The target is Homeodomain-only protein from Mollusca, possibly a single domain of it.

Target sequence: MSVSNANIQAQLTPSTRLPKIKEDQERVLQSNFSSNRNPTDLDQTLIAAEAGLSEEDVKLWYQHRLACWRQQQGLPANSRSIMD

Starting antibody Fv, numbered sequentially along each chain: VH: QVQLVQSGAEVKKPGSSVKVSCKASGGSSSNVSIHWVRQAPGQGLEYLGYIAAEFDELNYNEKFKGRVTITADKSTSTAYMELSSLRSEDTAVYYCARGDPDKDDGGFPYWGQGTMVTVSS VL: DVVMTQSPLSLPVTLGQPASISCRSSQSFVDSDGNPSLYWFQQRPGQSPRRLIYKVSNRSSGVPDRFSGSGSGTDFTLKISRVEAEDVGVYYCMQNDPGRHTFGQGTKLEIK

Predicted complex (target, then binder):
Amino acid sequence: MSVSNANIQAQLTPSTRLPKIKEDQERVLQSNFSSNRNPTDLDQTLIAAEAGLSEEDVKLWYQHRLACWRQQQGLPANSRSIMD
Amino acid sequence: QVQLVQSGAEVKKPGSSVKVSCKASGGSSSNVSIHWVRQAPGQGLEYLGYIAAEFDELNYNEKFKGRVTITADKSTSTAYMELSSLRSEDTAVYYCARGDPDKDDGGFPYWGQGTMVTVSS
Amino acid sequence: DVVMTQSPLSLPVTLGQPASISCRSSQSFVDSDGNPSLYWFQQRPGQSPRRLIYKVSNRSSGVPDRFSGSGSGTDFTLKISRVEAEDVGVYYCMQNDPGRHTFGQGTKLEIK
């Protein structure tokens, strides 16, 4: 019995499928993640503009980064369905 | 230094309920994910479920058929596990455990001291 | 549900000799890179469990290097290169199935 209210569903992604991002772009992404681990669609659009990345690349990066954060908490990396 | 401190031992009658607390202290992160595990005397470890308050996320082991309720109070950095309709086979030490937000390793690096719950007539 | 099976369940060992504990899962659970999330815990008499190994082969902070983990797929091993008196206790493997953590039955390590 689990419900996630996240705007981003956590999902580990193999390194070969992660977006290629430059060091300065990654700093923008990490800074935004530190202040907002669960960005709305609008947040993601604004972050993409700031970082000079597509919205799809920002979403993929966040999904993976959030999964890593969940592992650090001792949780399953990927988001859980309600079916528990 | 991160510590998980649990409430004291309890003796309960069958059919009643017990609520065990787990207070996180000594760390920078309040309201971190708390996992619950129990161990009957002489037996192995059995996972009960977790609360991840940051994600508004709960998970319960289906074996308990809705008898377990896990909650948290973010203001006190305390998680609670309540088990209702107690049976003698619920006699066990109940542990809370958590991850480390500063490390990329997962699992349960931190455990509470355990709370003995004895169910007897 | 995933079943984690340990062997042996009882392991008497002579001080200073190696020890090996097996853990087998009925079904593998892997992350997005295909690596299993398999953990080992030690429980000394009268104490709470202590994480020894995370993600198959990584030692937790403060764990002596005589402990090592290995394995892949559904078959995993914890090894102690030279058993010391302080190693007495019960050892558990655990698989991180999404939202369900499943422990092995435990292996009681004793000094002969």
């Amino acid at each position: 019995m689990s419900v996630s209210n996240a705007n981003i569903q956590a999902q580990l992604t193999p390194s070969t499928r992660l977006p290629k991002i430059k060091e300065d772009q990654e700093r923008v992404l990490q800074s935004n993640f530190s202040s907002n681990r669960n960005p709305t669609d609008l947040d993601q659009t604004l972050i993409a503009a700031e970082a000079g990345l597509s919205e799809e690349d920002v979403k993929l990066w966040y999904q993976h980064r959030l999964a890593c954060w969940r592992q650090q908490q001792g949780l399953p990396a990927n988001s859980r369905s309600i079916m528990d | 230094q991160v510590q998980l401190v649990q409430s004291g031992a309890e003796v309960k009658k069958p059919g009643s309920s017990v609520k065990v607390s787990c207070k996180a202290s000594g760390g920078s992160s309040s309201n971190v994910s708390i996992h619950w595990v129990r161990q009957a005397p002489g037996q192995g470890l059995e996972y009960l479920g977790y609360i991840a308050a940051e994600f508004d996320e709960l998970n319960y082991n289906e074996k308990f058929k809705g008898r377990v309720t896990i909650t948290a109070d973010k203001s006190t950095s305390t998680a609670y596990m309540e088990l209702s309709s107690l049976r003698s086979e619920d006699t066990a030490v109940y542990y809370c455990a958590r991850g480390d937000p500063d490390k990329d390793d997962g699992g349960f690096p931190y455990w509470g001291q355990g709370t003995m719950v004895t169910v007897s007539s | 549900d995933v079943v984690m099976t340990q062997s042996p369940l009882s392991l008497p060992v002579t001080l200073g000799q190696p020890a090996s504990i097996s853990c087998r899962s009925s079904q593998s659970f892997v992350d997005s890179d295909g690596n299993p999330s398999l953990y080992w815990f030690q429980q000394r008499p009268g104490q709470s469990p202590r994480r020894l190994i995370y993600k198959v082969s990584n030692r937790s902070s403060g764990v002596p290097d005589r402990f090592s983990g290995s394995g892949s797929g559904t078959d995993f091993t914890l090894k102690i290169s030279r058993v010391e008196a302080e190693d007495v206790g019960v050892y558990y493997c655990m698989q991180n199935d999404p939202g369900r953590h499943t422990f092995g039955q435990g292996t009681k390590l004793e000094i002969k």

All structures here are computed rather than measured, so read every effect on binding as a prediction.

## Round 1: Heavy-chain Asp100

Q: Should mutating heavy-chain Asp100 to Lys give worse binding than the starting design, our baseline?

A: Yes, predicted binding is worse. Asp100, in CDR-H3, only grazes target Gln72, yet the Lys variant cannot be placed reliably on the target. That faint contact does not explain the loss; perhaps Asp helps shape its own loop.

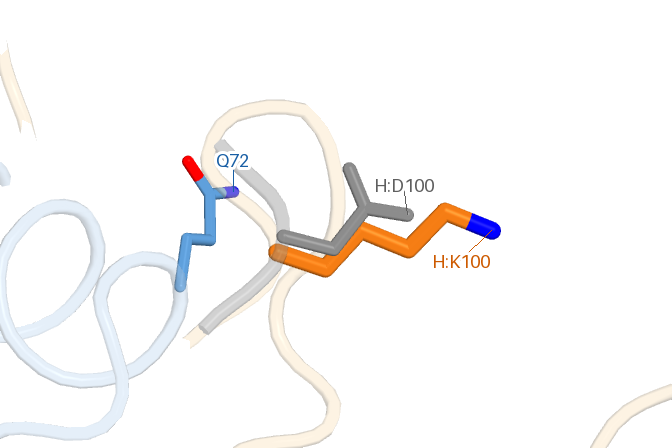
Heavy-chain Asp100 (gray) to Lys (orange), overlaid on the baseline pose beside target Gln72 (blue). Dashes in these pictures mark polar contacts in a single prediction; the discussion ignores those that don't recur across predictions.

## Round 2: Heavy-chain Asp100 and Lys103

Q: Imagine changing heavy-chain Asp100 to Glu and Lys103 to Leu. How would affinity compare with the baseline?

A: It is predicted to be far lower. Both original CDR-H3 residues brush target Gln72, and the variant has no dependable pose. Glu keeps the negative charge but is longer, while Leu removes a positive charge. Either or both could be responsible.

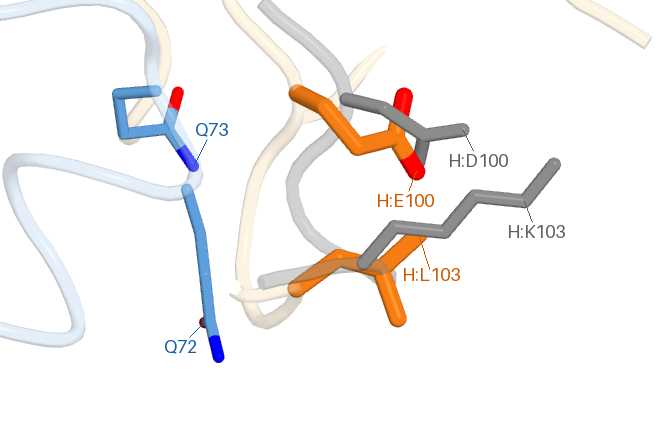
Heavy-chain Asp100 to Glu and Lys103 to Leu, overlaid on the baseline pose with target Gln72 and Gln73.

## Round 3: Heavy-chain Glu57 and Leu58

Q: Which binds more tightly, the baseline or a variant with heavy-chain Glu57 to Tyr and Leu58 to Gln?

A: The baseline, by a wide predicted margin. In CDR-H2, Glu57 forms a salt bridge with target Arg70, while Leu58 skims target Met1 and Ser2. The variant's placement is uncertain. Neutral Tyr cannot keep the charge pair, a plausible cause, although the mutations are not tested separately.

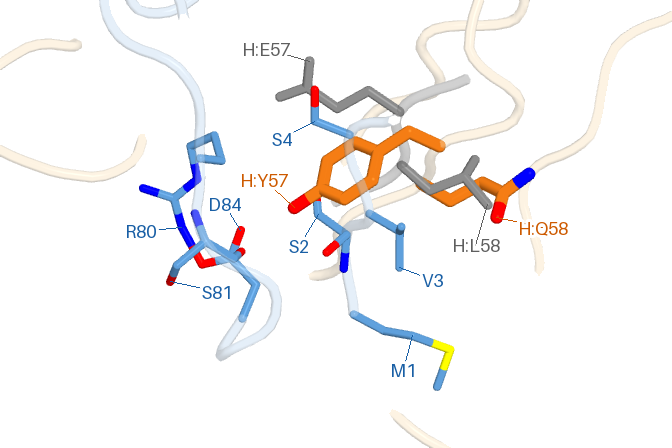
Heavy-chain Glu57 to Tyr and Leu58 to Gln, overlaid on the baseline pose near target Met1, Ser2, Arg80 and Asp84.

## Round 4: Heavy-chain Tyr50

Q: Is heavy-chain Tyr50 to Glu neutral for binding?

A: No, it is modelled as detrimental. Tyr50 in CDR-H2 rests against target Leu75 and Pro76, whereas Glu hardly reaches those residues or Gly74. A charged group probably suits this nonpolar patch less well than a ring. The pose shifts, bringing heavy-chain Asn59 against target Pro76 and giving heavy-chain Gly107 a backbone-to-backbone hydrogen bond with target Gln72, but these gains do not compensate.

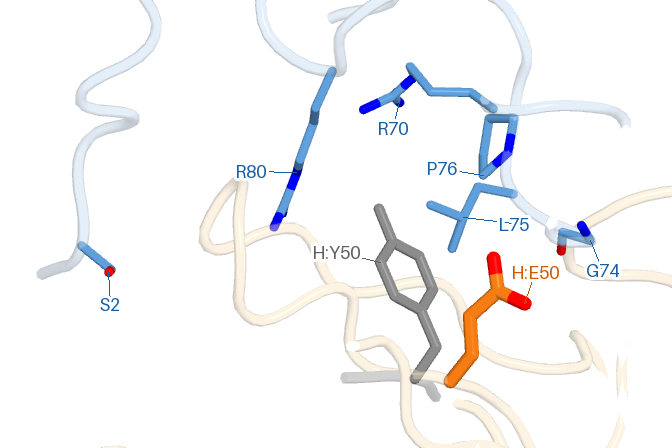
Heavy-chain Tyr50 to Glu, with target residues including Gly74, Leu75 and Pro76.

## Round 5: Heavy-chain Asp100 and Phe108

Q: Are heavy-chain Asp100 to Ser and Phe108 to Pro tolerated together?

A: No, computed affinity falls. In CDR-H3, Asp100 lightly touches target Gln72, as Phe108 does target Gly74. No convincing pose emerges for the variant. Such sparse contacts explain little, and either mutation might disturb the loop.

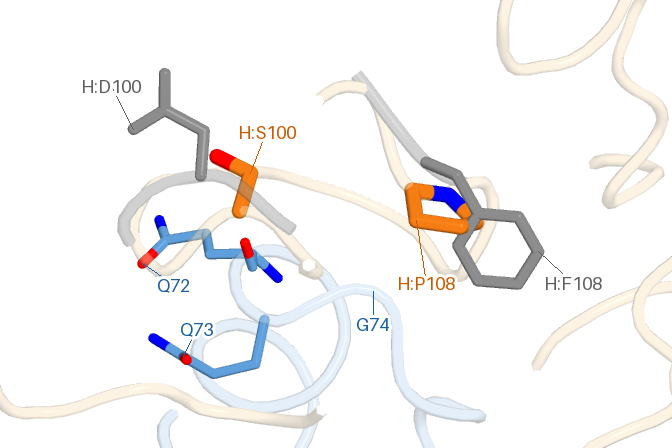
Heavy-chain Asp100 to Ser and Phe108 to Pro, overlaid on the baseline pose with target Gln72, Gln73 and Gly74.

## Round 6: Heavy-chain Pro101

Q: Would heavy-chain Pro101 to Asn hurt the binder's grip?

A: No, binding is expected to hold steady. Pro101 in CDR-H3 grazes target Trp69 and Gln73. In a shifted pose, Asn101 hydrogen-bonds through its backbone to Trp69, which may offset the loss of proline's rigidity. With no clear gain, the baseline keeps Pro.

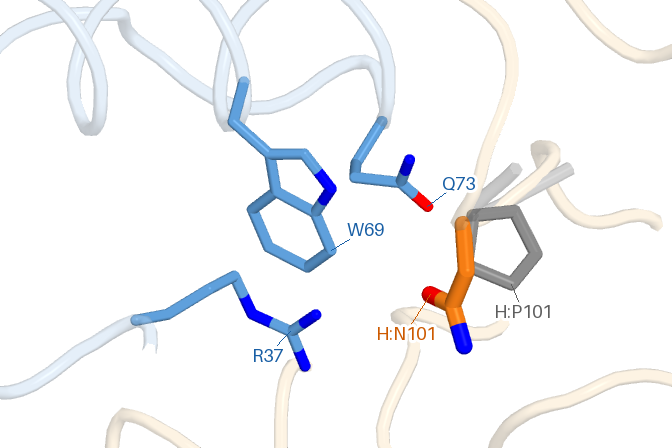
Heavy-chain Pro101 to Asn near target Arg37, Trp69 and Gln73, with the baseline overlaid on the new pose.

## Round 7: Heavy-chain Tyr50

Q: Should a variant with heavy-chain Tyr50 to Gly bind worse than the baseline?

A: Yes, it is predicted to bind far worse. Gly removes the ring that lies against target Leu75 and Pro76, and the binder can no longer be positioned with confidence. Together with the Glu result, this suggests that the site needs a large side chain with a nonpolar face.

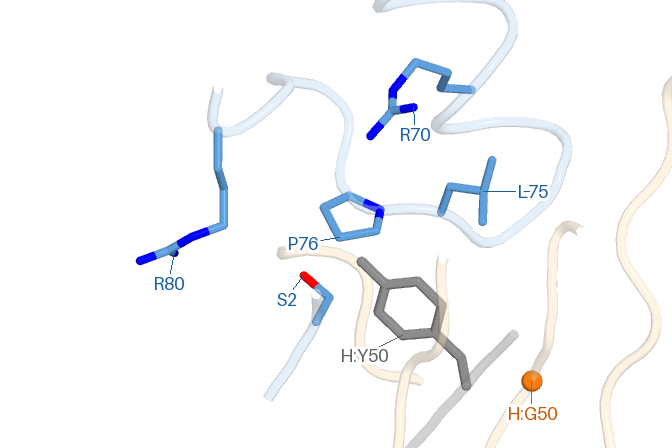
Heavy-chain Tyr50 to Gly, with target residues including Arg70, Leu75 and Pro76.

## Round 8: Heavy-chain Pro101

Q: Suppose the only change is heavy-chain Pro101 to Leu. How would affinity compare?

A: Modelled affinity is lower than the baseline's. Proline's light contact with target Trp69 and Gln73 gives way to an uncertain pose. Since Asn is tolerated, proline itself seems dispensable, and the larger, greasy Leu may simply fit poorly.

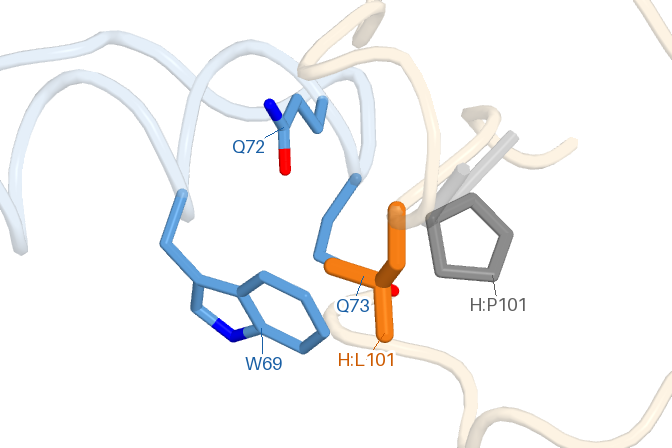
Heavy-chain Pro101 to Leu, overlaid on the baseline pose with target Trp69, Gln72 and Gln73.

## Round 9: Heavy-chain Gly107

Q: Compare heavy-chain Gly107 to Ile with the baseline: which binds more tightly?

A: Neither; the predictions look equivalent. Gly107 in CDR-H3 just reaches target Gly74, while Ile lies against Gln72, Gln73 and Gly74. The pose moves, adding hydrogen bonds from heavy-chain Ser29 to target Arg37, heavy-chain Asp56 to target Asn5, and light-chain Ser32 to target Gln71. It is unclear why these extra contacts bring no benefit, and Gly stays.

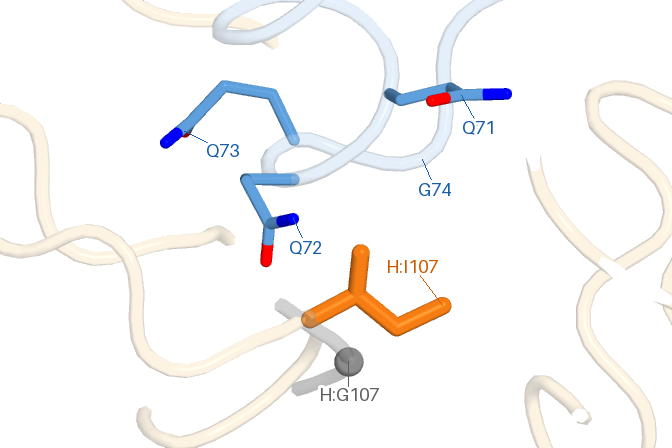
Heavy-chain Gly107 to Ile near target Gln71 through Gly74, with the baseline overlaid on the new pose.

## Round 10: Heavy-chain Phe55

Q: Is heavy-chain Phe55 to Asp a neutral change?

A: No, it is predicted to be highly detrimental. Phe55 in CDR-H2 nestles among target Leu66, Trp69, Arg70 and Leu75, and with Asp no trustworthy pose remains. A short, charged side chain probably cannot cover this largely hydrophobic surface, even with Arg70 nearby.

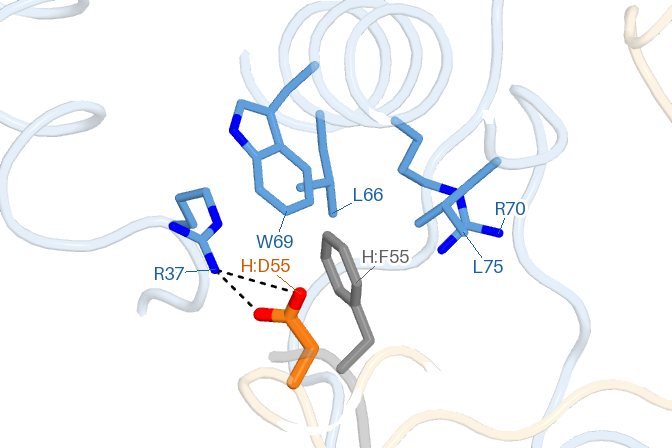
Heavy-chain Phe55 to Asp, with target Arg37, Leu66, Trp69, Arg70 and Leu75.

## Round 11: Heavy-chain Ser33 and light-chain Asp33

Q: Are heavy-chain Ser33 to Gly and light-chain Asp33 to Leu tolerated without loss of affinity?

A: Yes, computed affinity is roughly unchanged. In CDR-H1, Gly gives up serine's packing against target Leu75. In CDR-L1, neither Asp nor Leu makes lasting contact. As the pose shifts, the backbone of heavy-chain Pro101 hydrogen-bonds to target Trp69, and light-chain Pro98 meets target Gly74 and Leu75, possibly balancing the loss. Neither mutation is kept.

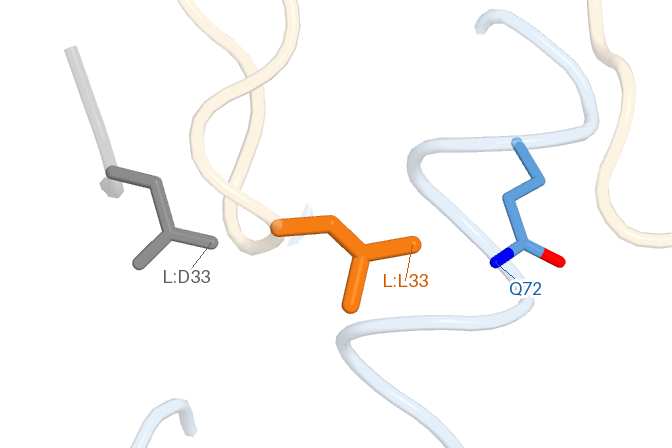
Light-chain Asp33 to Leu and target Gln72, with the baseline overlaid on the new pose.

## Round 12: Light-chain Pro98

Q: Would light-chain Pro98 to Glu weaken the binder's hold?

A: No, it is predicted to improve it. Pro98 in CDR-L3 only brushes target Pro76, whereas Glu settles against it and hydrogen-bonds to the backbone of target Ala77. Its reach and polar tip probably suit this target loop. The pose also shifts, and heavy-chain Glu54 gains packing with target Arg37. This variant becomes the baseline.

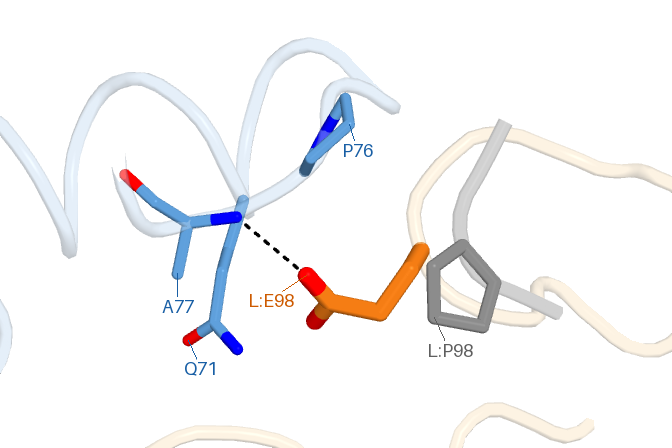
Light-chain Pro98 to Glu near target Gln71, Pro76 and Ala77, with the earlier binder overlaid on the new pose.

## Round 13: Heavy-chain Lys103 and light-chain Gly99

Q: Should heavy-chain Lys103 to Glu plus light-chain Gly99 to Arg bind worse than the baseline?

A: Yes, modelled binding is worse. Heavy-chain position 103 trades a faint contact with target Gln72 for one with Gln73. In CDR-L3, Gly99 skims target Gly74, Leu75 and Pro76, while Arg puts a positive charge near target Arg80. Heavy-chain Glu54 also loses its packing with target Arg37. Repulsion may contribute, but neither mutation is tested alone, and both are dropped.

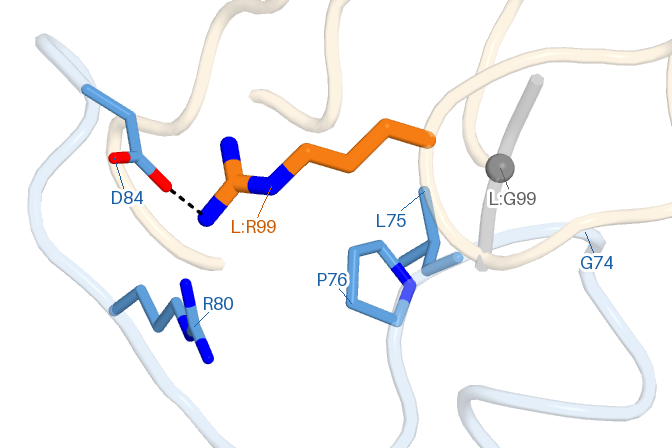
Light-chain Gly99 to Arg, with target Gly74, Leu75, Pro76, Arg80 and Asp84.

## Round 14: Heavy-chain Ser33 and Gly99

Q: Picture the baseline with heavy-chain Ser33 to Ala and Gly99 to Pro. How would its affinity compare?

A: Predicted affinity is higher. Ser33 only grazes target Gln73 and Leu75 in this baseline, while Ala33 hydrogen-bonds through its backbone to Gln73. In CDR-H3, Gly99 scarcely meets target Gln72, whereas Pro presses against Gln73 and may stiffen the loop. Heavy-chain Glu54 loses its packing with target Arg37. The credit cannot be divided between the mutations, and both join the baseline.

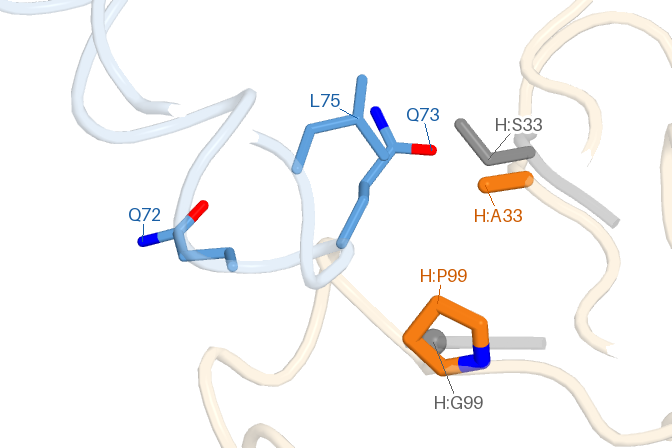
Heavy-chain Ser33 to Ala and Gly99 to Pro, with target Gln72, Gln73 and Leu75.

## Round 15: Heavy-chain Leu58

Q: Which binds more tightly, the baseline or its heavy-chain Leu58 to Thr variant?

A: Neither; computed binding is about equal. Leu58 now has no persistent target contact, and Thr only just reaches target Arg80. This CDR-H2 position appears peripheral, and Leu stays.

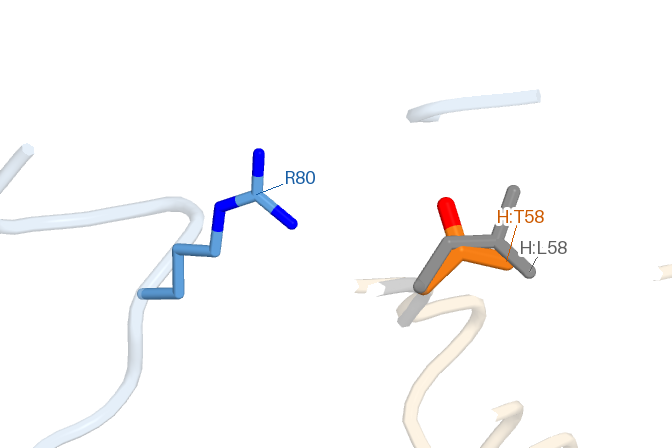
Heavy-chain Leu58 to Thr, with target Arg80.

## The final design

The best design comes from round 14 and carries light-chain Pro98 to Glu with heavy-chain Ser33 to Ala and Gly99 to Pro. It is predicted to bind far better than the start, and its interface is modelled with confidence.

Final sequence: VH: QVQLVQSGAEVKKPGSSVKVSCKASGGSSSNVAIHWVRQAPGQGLEYLGYIAAEFDELNYNEKFKGRVTITADKSTSTAYMELSSLRSEDTAVYYCARPDPDKDDGGFPYWGQGTMVTVSS VL: DVVMTQSPLSLPVTLGQPASISCRSSQSFVDSDGNPSLYWFQQRPGQSPRRLIYKVSNRSSGVPDRFSGSGSGTDFTLKISRVEAEDVGVYYCMQNDEGRHTFGQGTKLEIK

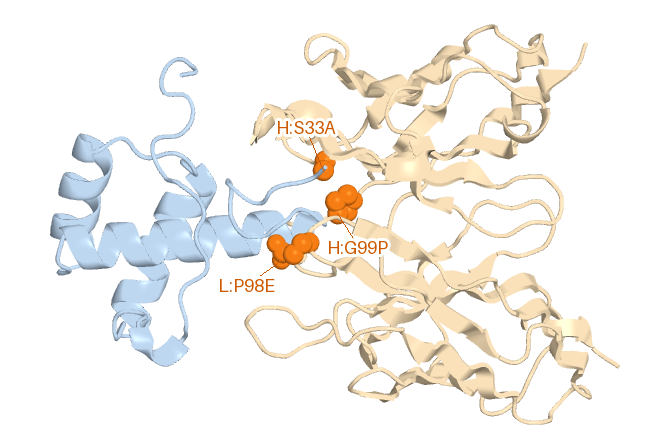
The final complex, with the target pale blue, the binder pale orange and side chains that differ from the start as orange spheres.

## What this target wants

The predictions favor aromatic residues at heavy-chain positions 50 and 55. Both join heavy-chain Ala52 around target Leu75, and Phe55 also covers the target's helical Leu66, Trp69 and Arg70. Nearby, acidic heavy-chain Glu54 and Glu57 pair with target Arg37 and Arg70 respectively, although neither is tested alone.

From target Gln73 to Ala77, the models favor close packing and backbone hydrogen bonds. Compact heavy-chain Ala33 and Pro99 engage Gln73, alongside heavy-chain His35 and Pro101. Light-chain Asn96 and His101 lie against target Gly74, and the long, polar light-chain Glu98 reaches target Pro76 and Ala77.

The predictions also favor keeping heavy-chain Asp100, despite its scant contact. They argue against tiny or acidic replacements for the two aromatics, against Leu at heavy-chain position 101 and, more tentatively, against positive charge near target Arg80.